Designing an antibody against a Tindallia anti-sigma factor antagonist

The target is an anti-sigma factor antagonist from Tindallia, or possibly one domain of it. Its site is mostly helical, with hydrophobic side chains alongside polar and charged ones. The structures and outcomes described here are computed predictions, none verified by measurement.

The target sequence: MNYEIQNGVLTFKFQYNPTASNINEFLKYMYQIIDTKEIYDEVVMDFSEVQYVDSTGITFLIGIYRYLSKMKKSFRIINARKEIVDLFEIVNMTNLFQVNY

The starting antibody Fv: VH: EVQLVESGGGLVQPGGSLRLSCAASGFTISDYEMHWVRQAPGKGLEWVASISTLFRLDYYADSVKGRFTISADTSKNTAYLQMNSLRAEDTAVYYCARTAGVFSLDLYLDYWGQGTLVTVSS VL: DIQMTQSPSSLSASVGDRVTITCRASQSISNYLAWYQQKPGKAPKLLIYSASTLQSGVPSRFSGSRSGTDFTLTISSLQPEDFATYYCQQGYILNLGILTFGQGTKVEIK

Predicted starting complex, target first:
Amino acid sequence: MNYEIQNGVLTFKFQYNPTASNINEFLKYMYQIIDTKEIYDEVVMDFSEVQYVDSTGITFLIGIYRYLSKMKKSFRIINARKEIVDLFEIVNMTNLFQVNY
Amino acid sequence: EVQLVESGGGLVQPGGSLRLSCAASGFTISDYEMHWVRQAPGKGLEWVASISTLFRLDYYADSVKGRFTISADTSKNTAYLQMNSLRAEDTAVYYCARTAGVFSLDLYLDYWGQGTLVTVSS
Amino acid sequence: DIQMTQSPSSLSASVGDRVTITCRASQSISNYLAWYQQKPGKAPKLLIYSASTLQSGVPSRFSGSRSGTDFTLTISSLQPEDFATYYCQQGYILNLGILTFGQGTKVEIK
């Protein structure tokens, strides 16, 4: 997973699928960067290399959203495959934050 | 075997403070959301507070915001409720409970402790 | 905030009766509703979660159902051990982790 901060946007690019096998490493890495002293108002997750999300991955994304919402930061997902966007619509995540193709 | 044991209840004067403990066994509290639910004598159940240590989340009922603080010590597998500026209406049995898991969309409480009584009286 | 309106507040019934208790959510909670049974001096016991799923060890005479924001607990044939107070609870994670209980329904011997 890589990150950058540009123009008040913190972007994470996922190089692996967010699944039960890697969620703890993702949480550790992301929370270190989210707590940075650099100024940003929005977190974006780039799903261009993500092919699959399991139920643990879904609840991980919801957990990050809940934390960012408490911190008054916006959250969205970009470059998601159709199958992933459809899954997120079924579980009502798209009611909370924007998920783009 | 899953067990939750509350302690720290007692008699306290209005304006006083009390700290409740919920010692957990048979599971690791960081894998779950931990909750406090109270019941005043002859009344219904009222949700009080919750914590997820994994996601760094804590929530409070409006009736206790600013007065109560939920916390956890994962090394002791124990959740806490610090209660300050206590009022007569805080008199209740306080239950500790857990959800089915921190990776769940459905926040139902599958295990409960037996409760600890807090009485706020002059 | 989501409010849970539970009815009736109490009812009287005989052994063998069919008992129905309802909860209405003030907004959509999907199927994330639980039912609890509580006997005097005891902690609540989970009966049903996800609106209709029985917890392990709960007798099959208990059932739950959903229609939109209306939820129903049914006891098909009331037994002596079923005289208790019943609570519904919403637990929709997207409601910011806040739980809301209904006010309870006391089921008494007629």
């Amino acid at each position: 997973m890589n990150y950058e901060i540009q123009n008040g946007v913190l972007t994470f690019k996922f190089q692996y699928n967010p699944t039960a096998s890697n969620i703890n490493e993702f949480l550790k890495y992301m929370y270190q960067i989210i707590d940075t002293k650099e100024i940003y108002d929005e977190v974006v997750m780039d799903f261009s290399e993500v092919q699959y999300v399991d139920s643990t991955g879904i609840t991980f994304l919801i957990g990050i959203y809940r934390y960012l919402s408490k911190m008054k930061k916006s959250f969205r997902i970009i470059n998601a495959r159709k199958e992933i966007v459809d899954l997120f619509e079924i579980v009502n995540m798209t009611n909370l934050f924007q998920v783009n193709y | 075997e899953v067990q939750l044991v509350e302690s720290g209840g007692g008699l306290v004067q209005p304006g006083g403070s009390l700290r409740l403990s919920c010692a957990a066994s048979g599971f690791t509290i960081s894998d779950y959301e931990m909750h406090w639910v109270r019941q005043a004598p002859g009344k219904g159940l009222e949700w009080v507070a919750s914590i997820s240590t994994l996601f760094r989340l804590d929530y409070y009922a409006d009736s206790v915001k600013g007065r109560f603080t939920i916390s956890a010590d994962t090394s002791k597998n124990t959740a806490y409720l610090q209660m300050n500026s206590l009022r007569a209406e805080d008199t209740a049995v306080y239950y500790c409970a857990r959800t089915a898991g921190v990776f769940s969309l459905d926040l139902y409480l599958d295990y409960w402790g037996q409760g600890t009584l807090v009485t706020v009286s002059s | 905030d989501i409010q849970m309106t539970q009815s009736p507040s109490s009812l009287s019934a005989s052994v063998g009766d069919r008992v129905t208790i309802t909860c209405r959510a003030s907004q959509s909670i999907s199927n994330y509703l639980a039912w609890y049974q509580q006997k005097p001096g005891k902690a609540p016991k989970l009966l049903i979660y996800s609106a209709s799923t029985l917890q392990s060890g709960v007798p099959s005479r208990f059932s739950g159902s959903r229609s939109g924001t209306d939820f129903t607990l049914t006891i098909s044939s009331l037994q002596p051990e079923d005289f208790a107070t019943y609570y519904c609870q919403q637990g929709y994670i997207l409601n910011l982790g806040i739980l809301t209980f209904g006010q309870g329904t006391k089921v008494e011997i007629k």

Numbering runs sequentially along each chain, without an antibody numbering scheme. Binder residues are marked VH or VL, and unmarked residues belong to the target. Each step alters the working design, the best one so far.

1. How does a variant with T to P at VH position 53 and F to L at VH position 103 fare against the target? It is predicted to fare worse than the start, which stays. In CDR-H3, VH F103 rests against I23, T56, T59 and F60, whereas the smaller leucine reaches only T56. VH L105 also loses T59. VH position 53 makes no steady contact either way, but proline could reshape CDR-H2, so either substitution may be responsible.

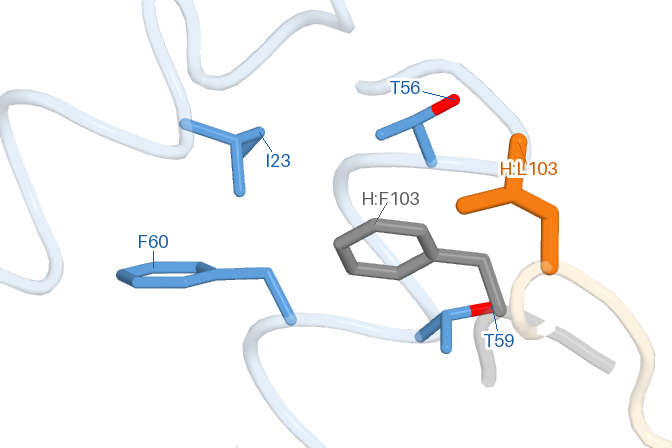
F to L at VH position 103, with the old side chain gray, the new one orange and target I23, T56, T59 and F60 blue. Throughout, dashed lines are the polar contacts of just the one model drawn; a bond that most other predictions lack is treated as absent in the text.

2. Is there any binding benefit from F to L at VH position 55, D to Q at VH position 58 and I to K at VL position 93? None; the set is a predicted liability and is dropped. VH L55 keeps L27 and a backbone hydrogen bond to Y31, but loses the ring's contacts with F60 and G63. VH Q58 reduces a salt bridge with K70 to a hydrogen bond. VL K93 leaves I62 and R66 for T59, and the salt bridge from VH E33 to R66 disappears.

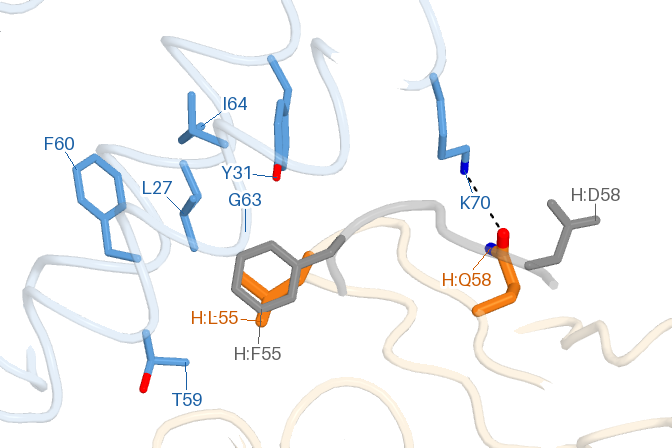
F to L at VH position 55 and D to Q at VH position 58, with target L27, Y31, F60, G63 and K70.

3. Briefly, what do R to L at VH position 56 and S to D at VH position 104 do to binding? They impair it, in the prediction, and are not kept. Leucine still lies against Y31 and Y67 but cannot replace arginine's salt bridge to D35, a likely cost. VH position 104 loses only a glancing contact with T59.

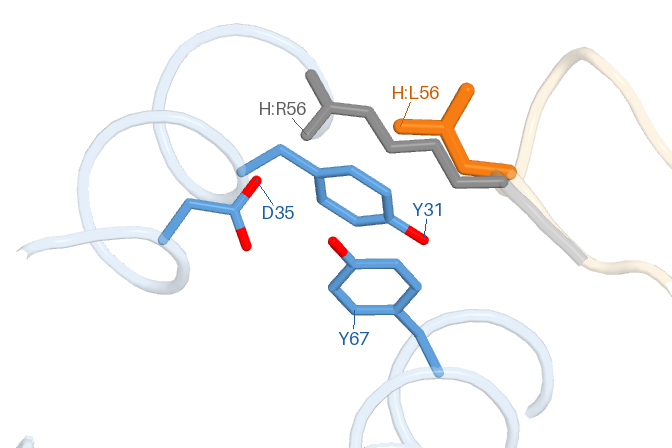
R to L at VH position 56, with target Y31, D35 and Y67.

4. Are three VH substitutions, R to E at position 56, D to N at position 58 and F to S at position 103, expected to increase affinity? No; a decrease is expected, so the start remains. The salt bridges to D35 and K70 both vanish, and glutamate may repel D35. The small, polar serine touches S55 instead of covering I23, T56, T59 and F60.

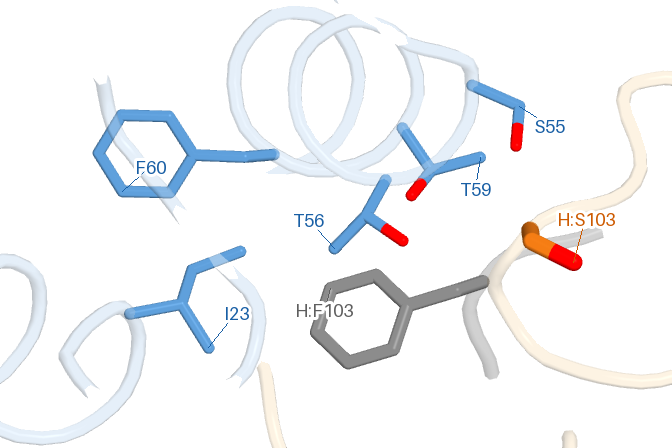
F to S at VH position 103, with target I23, S55, T56, T59 and F60.

5. Is R to K at VH position 56, with L to I at VH position 57, a gain, a loss or neutral for binding? A predicted gain, and this becomes the working design. Lysine preserves the D35 salt bridge and the packing against Y31 and Y67, while isoleucine still meets R66 and Y67. The benefit may arise elsewhere: VH F103 adds a backbone hydrogen bond to T59, VL Y92 a hydrogen bond to N92, and VL L96 contact with Y65, although VH D58 loses its backbone bond to K70.

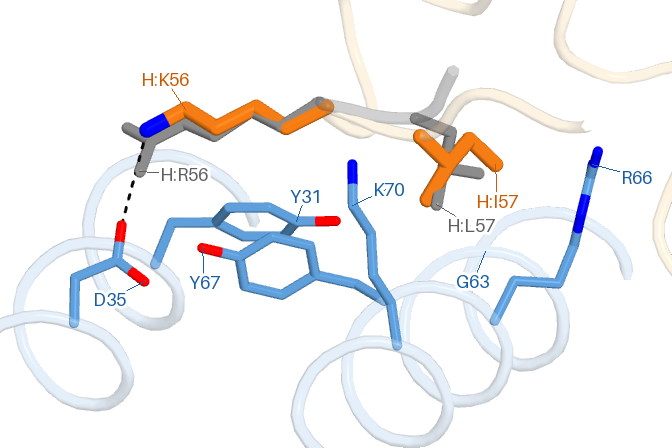
R to K at VH position 56 and L to I at VH position 57, with target Y31, D35, R66 and Y67.

6. With F to I at VH position 103 and G to T at VL position 97, is binding stronger or weaker? Weaker, as modelled, and both are discarded. Isoleucine merely grazes S55 and T59, giving up the ring's broad packing and the backbone bond to T59, perhaps because its branch near the backbone fits poorly. VL position 97 loses a faint contact with R66, and VL Y92 its bond to N92.

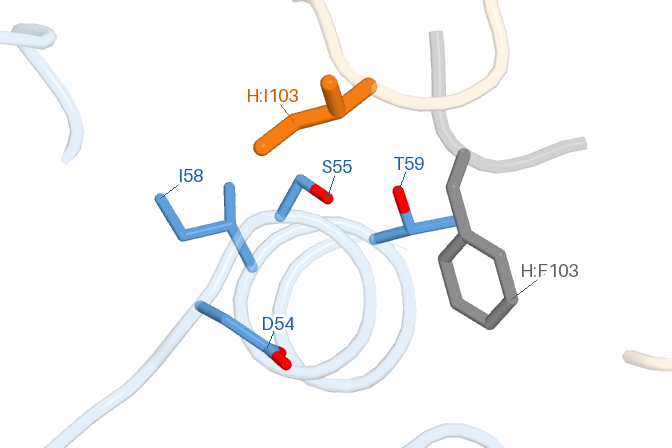
F to I at VH position 103, the old binder laid onto the new pose, with target D54, S55, I58 and T59.

7. How does F to I at VH position 55, with L to Y at VL position 94, compare with the working design? It is predicted to fare far worse and is dropped. No reliable pose emerges, so the new contacts are unknown. Isoleucine removes the ring that lies on L27, F60 and G63, while tyrosine may be too bulky where VL L94 meets I62, N92 and target L96.

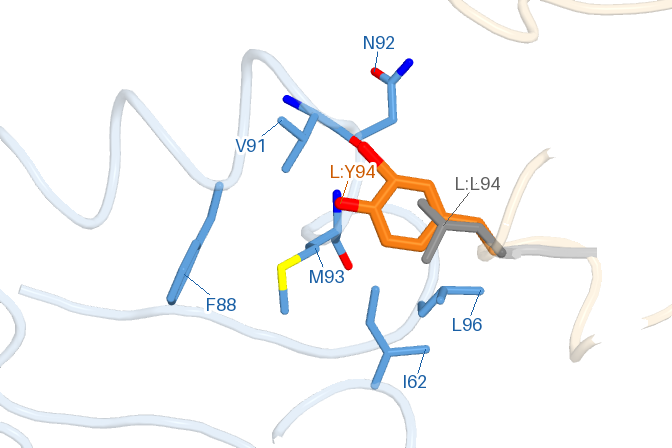
L to Y at VL position 94, with target I62, N92, M93 and L96.

8. Does binding benefit from E to R at VH position 33 and S to A at VH position 104? No, the pair is a large predicted liability and is rejected. In CDR-H1, VH E33 forms a salt bridge with R66, so arginine there plausibly brings repulsion, while VH S104 only brushes T59. The variant cannot be placed with confidence, which leaves this explanation tentative.

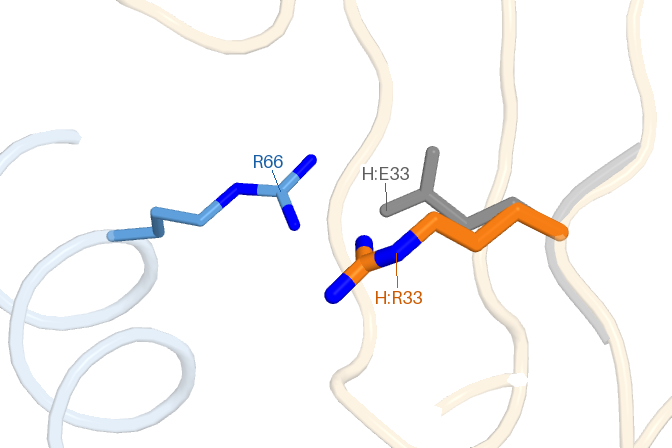
E to R at VH position 33, the variant laid onto the earlier design's pose, with target R66.

9. In short, how do Y to F at VH position 59 and S to P at VH position 104 affect binding? They are predicted to impair it greatly, and neither stays. Either ring touches R66, and proline skims T59 as serine does, so the local contacts do not explain the drop. Proline may distort CDR-H3, since neighbouring VH L105 loses T59. The bond from VL Y92 to N92 also goes.

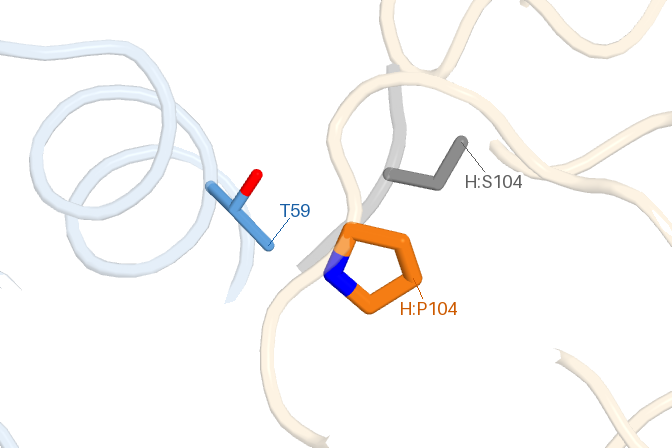
S to P at VH position 104, with target T59.

10. Should we expect higher affinity from F to L at VH position 103 and L to I at VL position 94? No; little change is expected, and the working design stands. VH L103 holds I23 and T56 but gives up L27, T59 and F60. VL I94 trades I62 for M93, and VL L96 gains packing and a backbone hydrogen bond with R66, which may offset the losses.

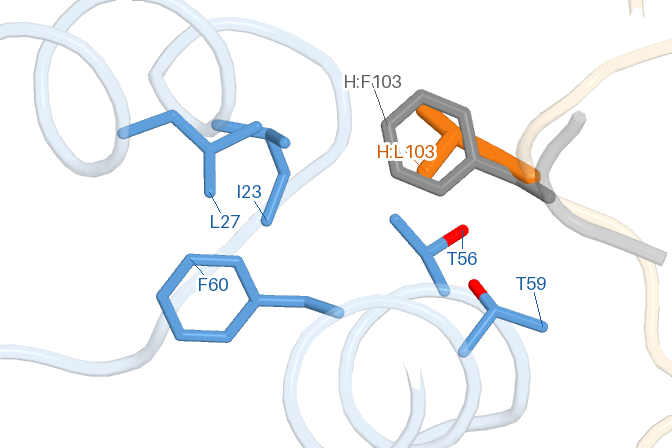
F to L at VH position 103, with target I23, L27, T56, T59 and F60.

11. Gain, loss or neutral: I to L at position 57, F to L at position 103 and L to R at position 107, all in VH? A gain in predicted binding, and all three are carried forward. The restored VH L57 keeps R66 and Y67. VH L103 covers less than the ring but retains I23, T56 and the backbone bond to T59, and VH R107 just reaches T59, where leucine makes no steady contact. VH F55 adds T59, VH L105 leaves T59 and gains S55, and VH K56 gains a backbone bond to K70. These shifts may outweigh the lost salt bridge from VH E33 to R66, but no single substitution can be credited.

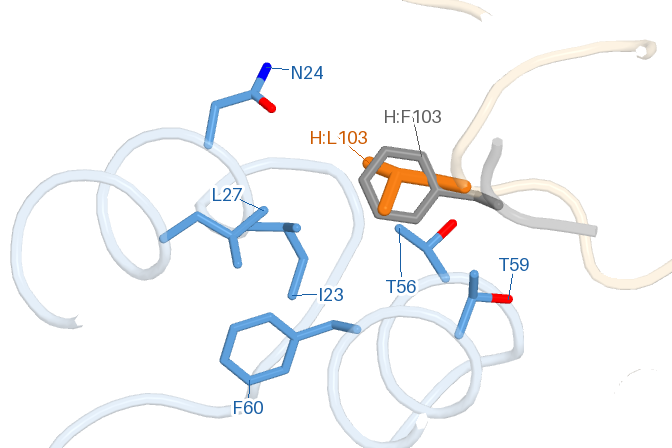
F to L at VH position 103, with target I23, N24, L27, T56, T59 and F60.

12. Which word suits binding after V to A at VH position 102 and L to M at VL position 96, stronger or weaker? Stronger, by prediction, and both join the working design. In CDR-L3, methionine keeps leucine's contact with I62 and exchanges R66 for G63. Its flexible chain may settle into the space over that glycine. VH position 102 only grazes T59 before and after, though it could contribute indirectly.

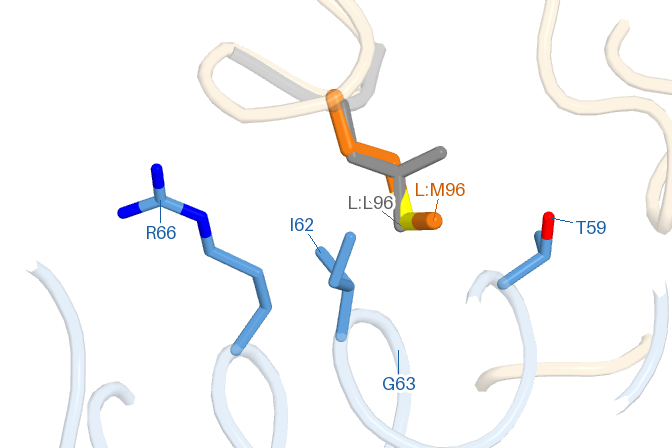
L to M at VL position 96, with target T59, I62, G63 and R66.

13. How does the design fare with F to Y at VH position 55 and K to L at VH position 56? Far worse, as computed, so both are dropped. There is no trustworthy pose to inspect. The added hydroxyl may crowd the surface formed by L27, T59, F60 and G63, and leucine lacks the charge that pairs with D35.

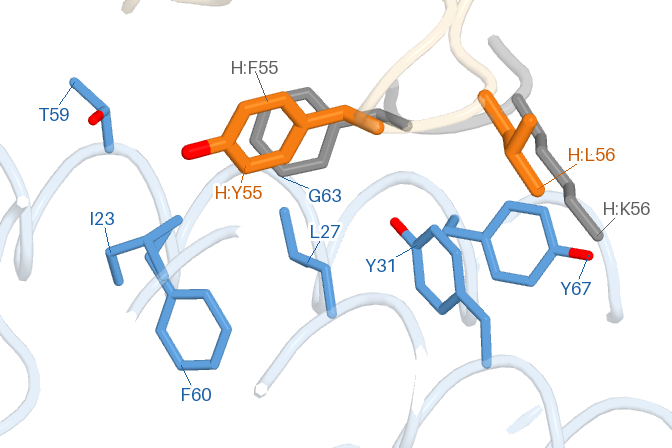
F to Y at VH position 55 and K to L at VH position 56, with target L27, Y31, F60, G63 and Y67.

14. Is anything gained from F to E at VH position 55 and L to Y at VH position 105? Nothing; they are a severe predicted liability and are set aside. The pose is uncertain, but burying glutamate against L27 and F60 would probably be costly, and tyrosine may not fit where VH L105 meets S55 and I58.

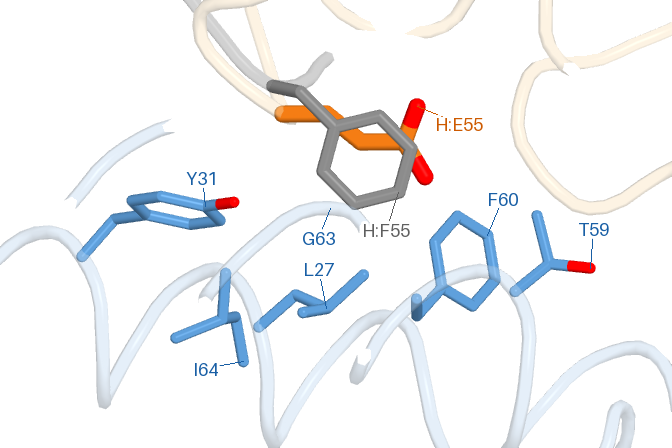
F to E at VH position 55, with target L27, Y31, T59, F60 and G63.

15. Briefly, what do S to D at VH position 104 and N to D at VL position 95 mean for binding? Essentially no predicted effect, and neither is adopted. The positions stay in marginal contact with T59 and R66 respectively, and no salt bridge forms. This tolerance suggests that the loss in step 3 owes more to VH position 56.

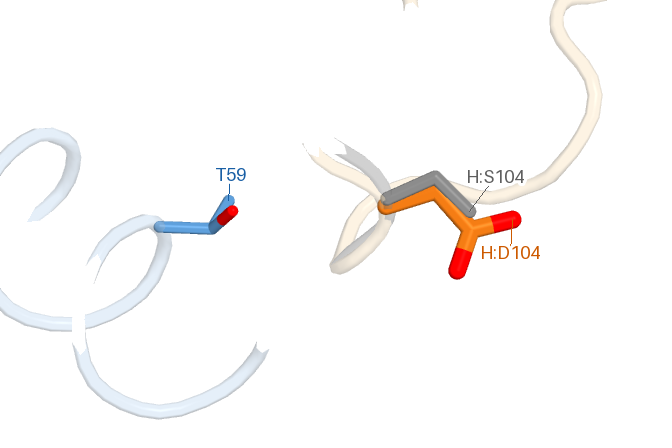
S to D at VH position 104, with target T59.

16. Is affinity expected to rise with F to I at VH position 55 and M to H at VL position 96? No; a large decrease is expected, and the variant is discarded. Without a dependable pose, we can only infer that isoleucine fails to replace the ring, or that the more polar, rigid histidine suits I62 and G63 poorly.

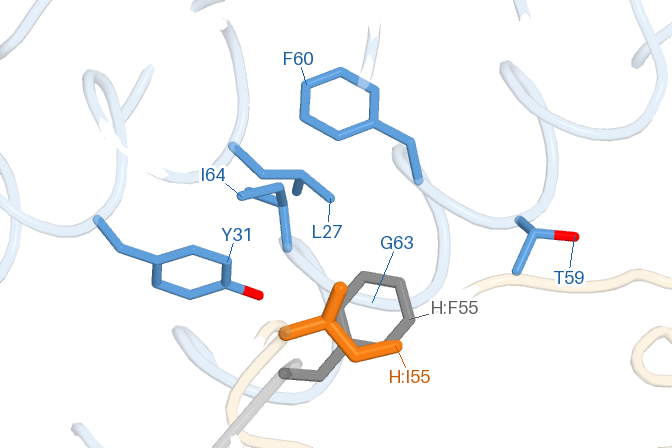
F to I at VH position 55, with target L27, Y31, T59, F60 and G63.

The best design comes from step 12 and is predicted to be far better than the start, with a confidently modelled interface. It differs by VH K56, A102, L103 and R107, and by VL M96.

Its sequence: VH: EVQLVESGGGLVQPGGSLRLSCAASGFTISDYEMHWVRQAPGKGLEWVASISTLFKLDYYADSVKGRFTISADTSKNTAYLQMNSLRAEDTAVYYCARTAGALSLDRYLDYWGQGTLVTVSS VL: DIQMTQSPSSLSASVGDRVTITCRASQSISNYLAWYQQKPGKAPKLLIYSASTLQSGVPSRFSGSRSGTDFTLTISSLQPEDFATYYCQQGYILNMGILTFGQGTKVEIK

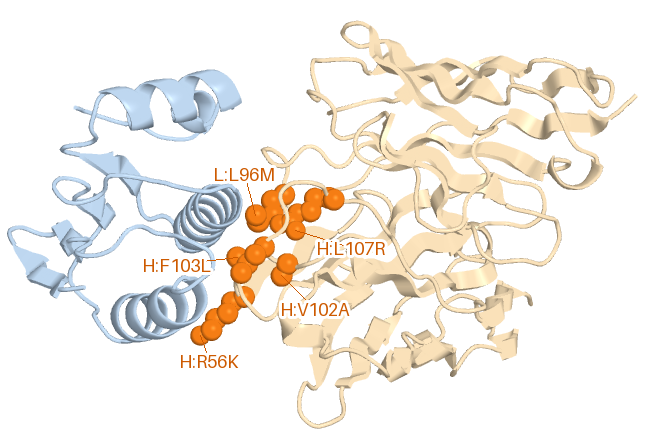
The final complex, target pale blue and binder pale orange, with side chains that differ from the start as orange spheres.

What does this target want? In CDR-H2, the predictions favor phenylalanine at VH position 55 against L27, F60 and G63, a long positive side chain at VH position 56 for Y31, Y67 and D35, an aliphatic one at VH position 57, and an acid at VH position 58 for K70. In CDR-H3, leucine or phenylalanine at VH position 103 covers I23 and T56, with leucine's success depending on its surroundings. In CDR-L3, hydrophobic side chains at VL positions 93, 94 and 96 gather around I62, while VL Y92 bonds to N92.

Since no substitution is tested alone, the warnings are inferences. The predictions disfavor isoleucine or serine at VH position 103, proline at VH position 104 and arginine at VH position 33. Most consistently, they disfavor removing the positive charge at VH position 56 or replacing VH F55.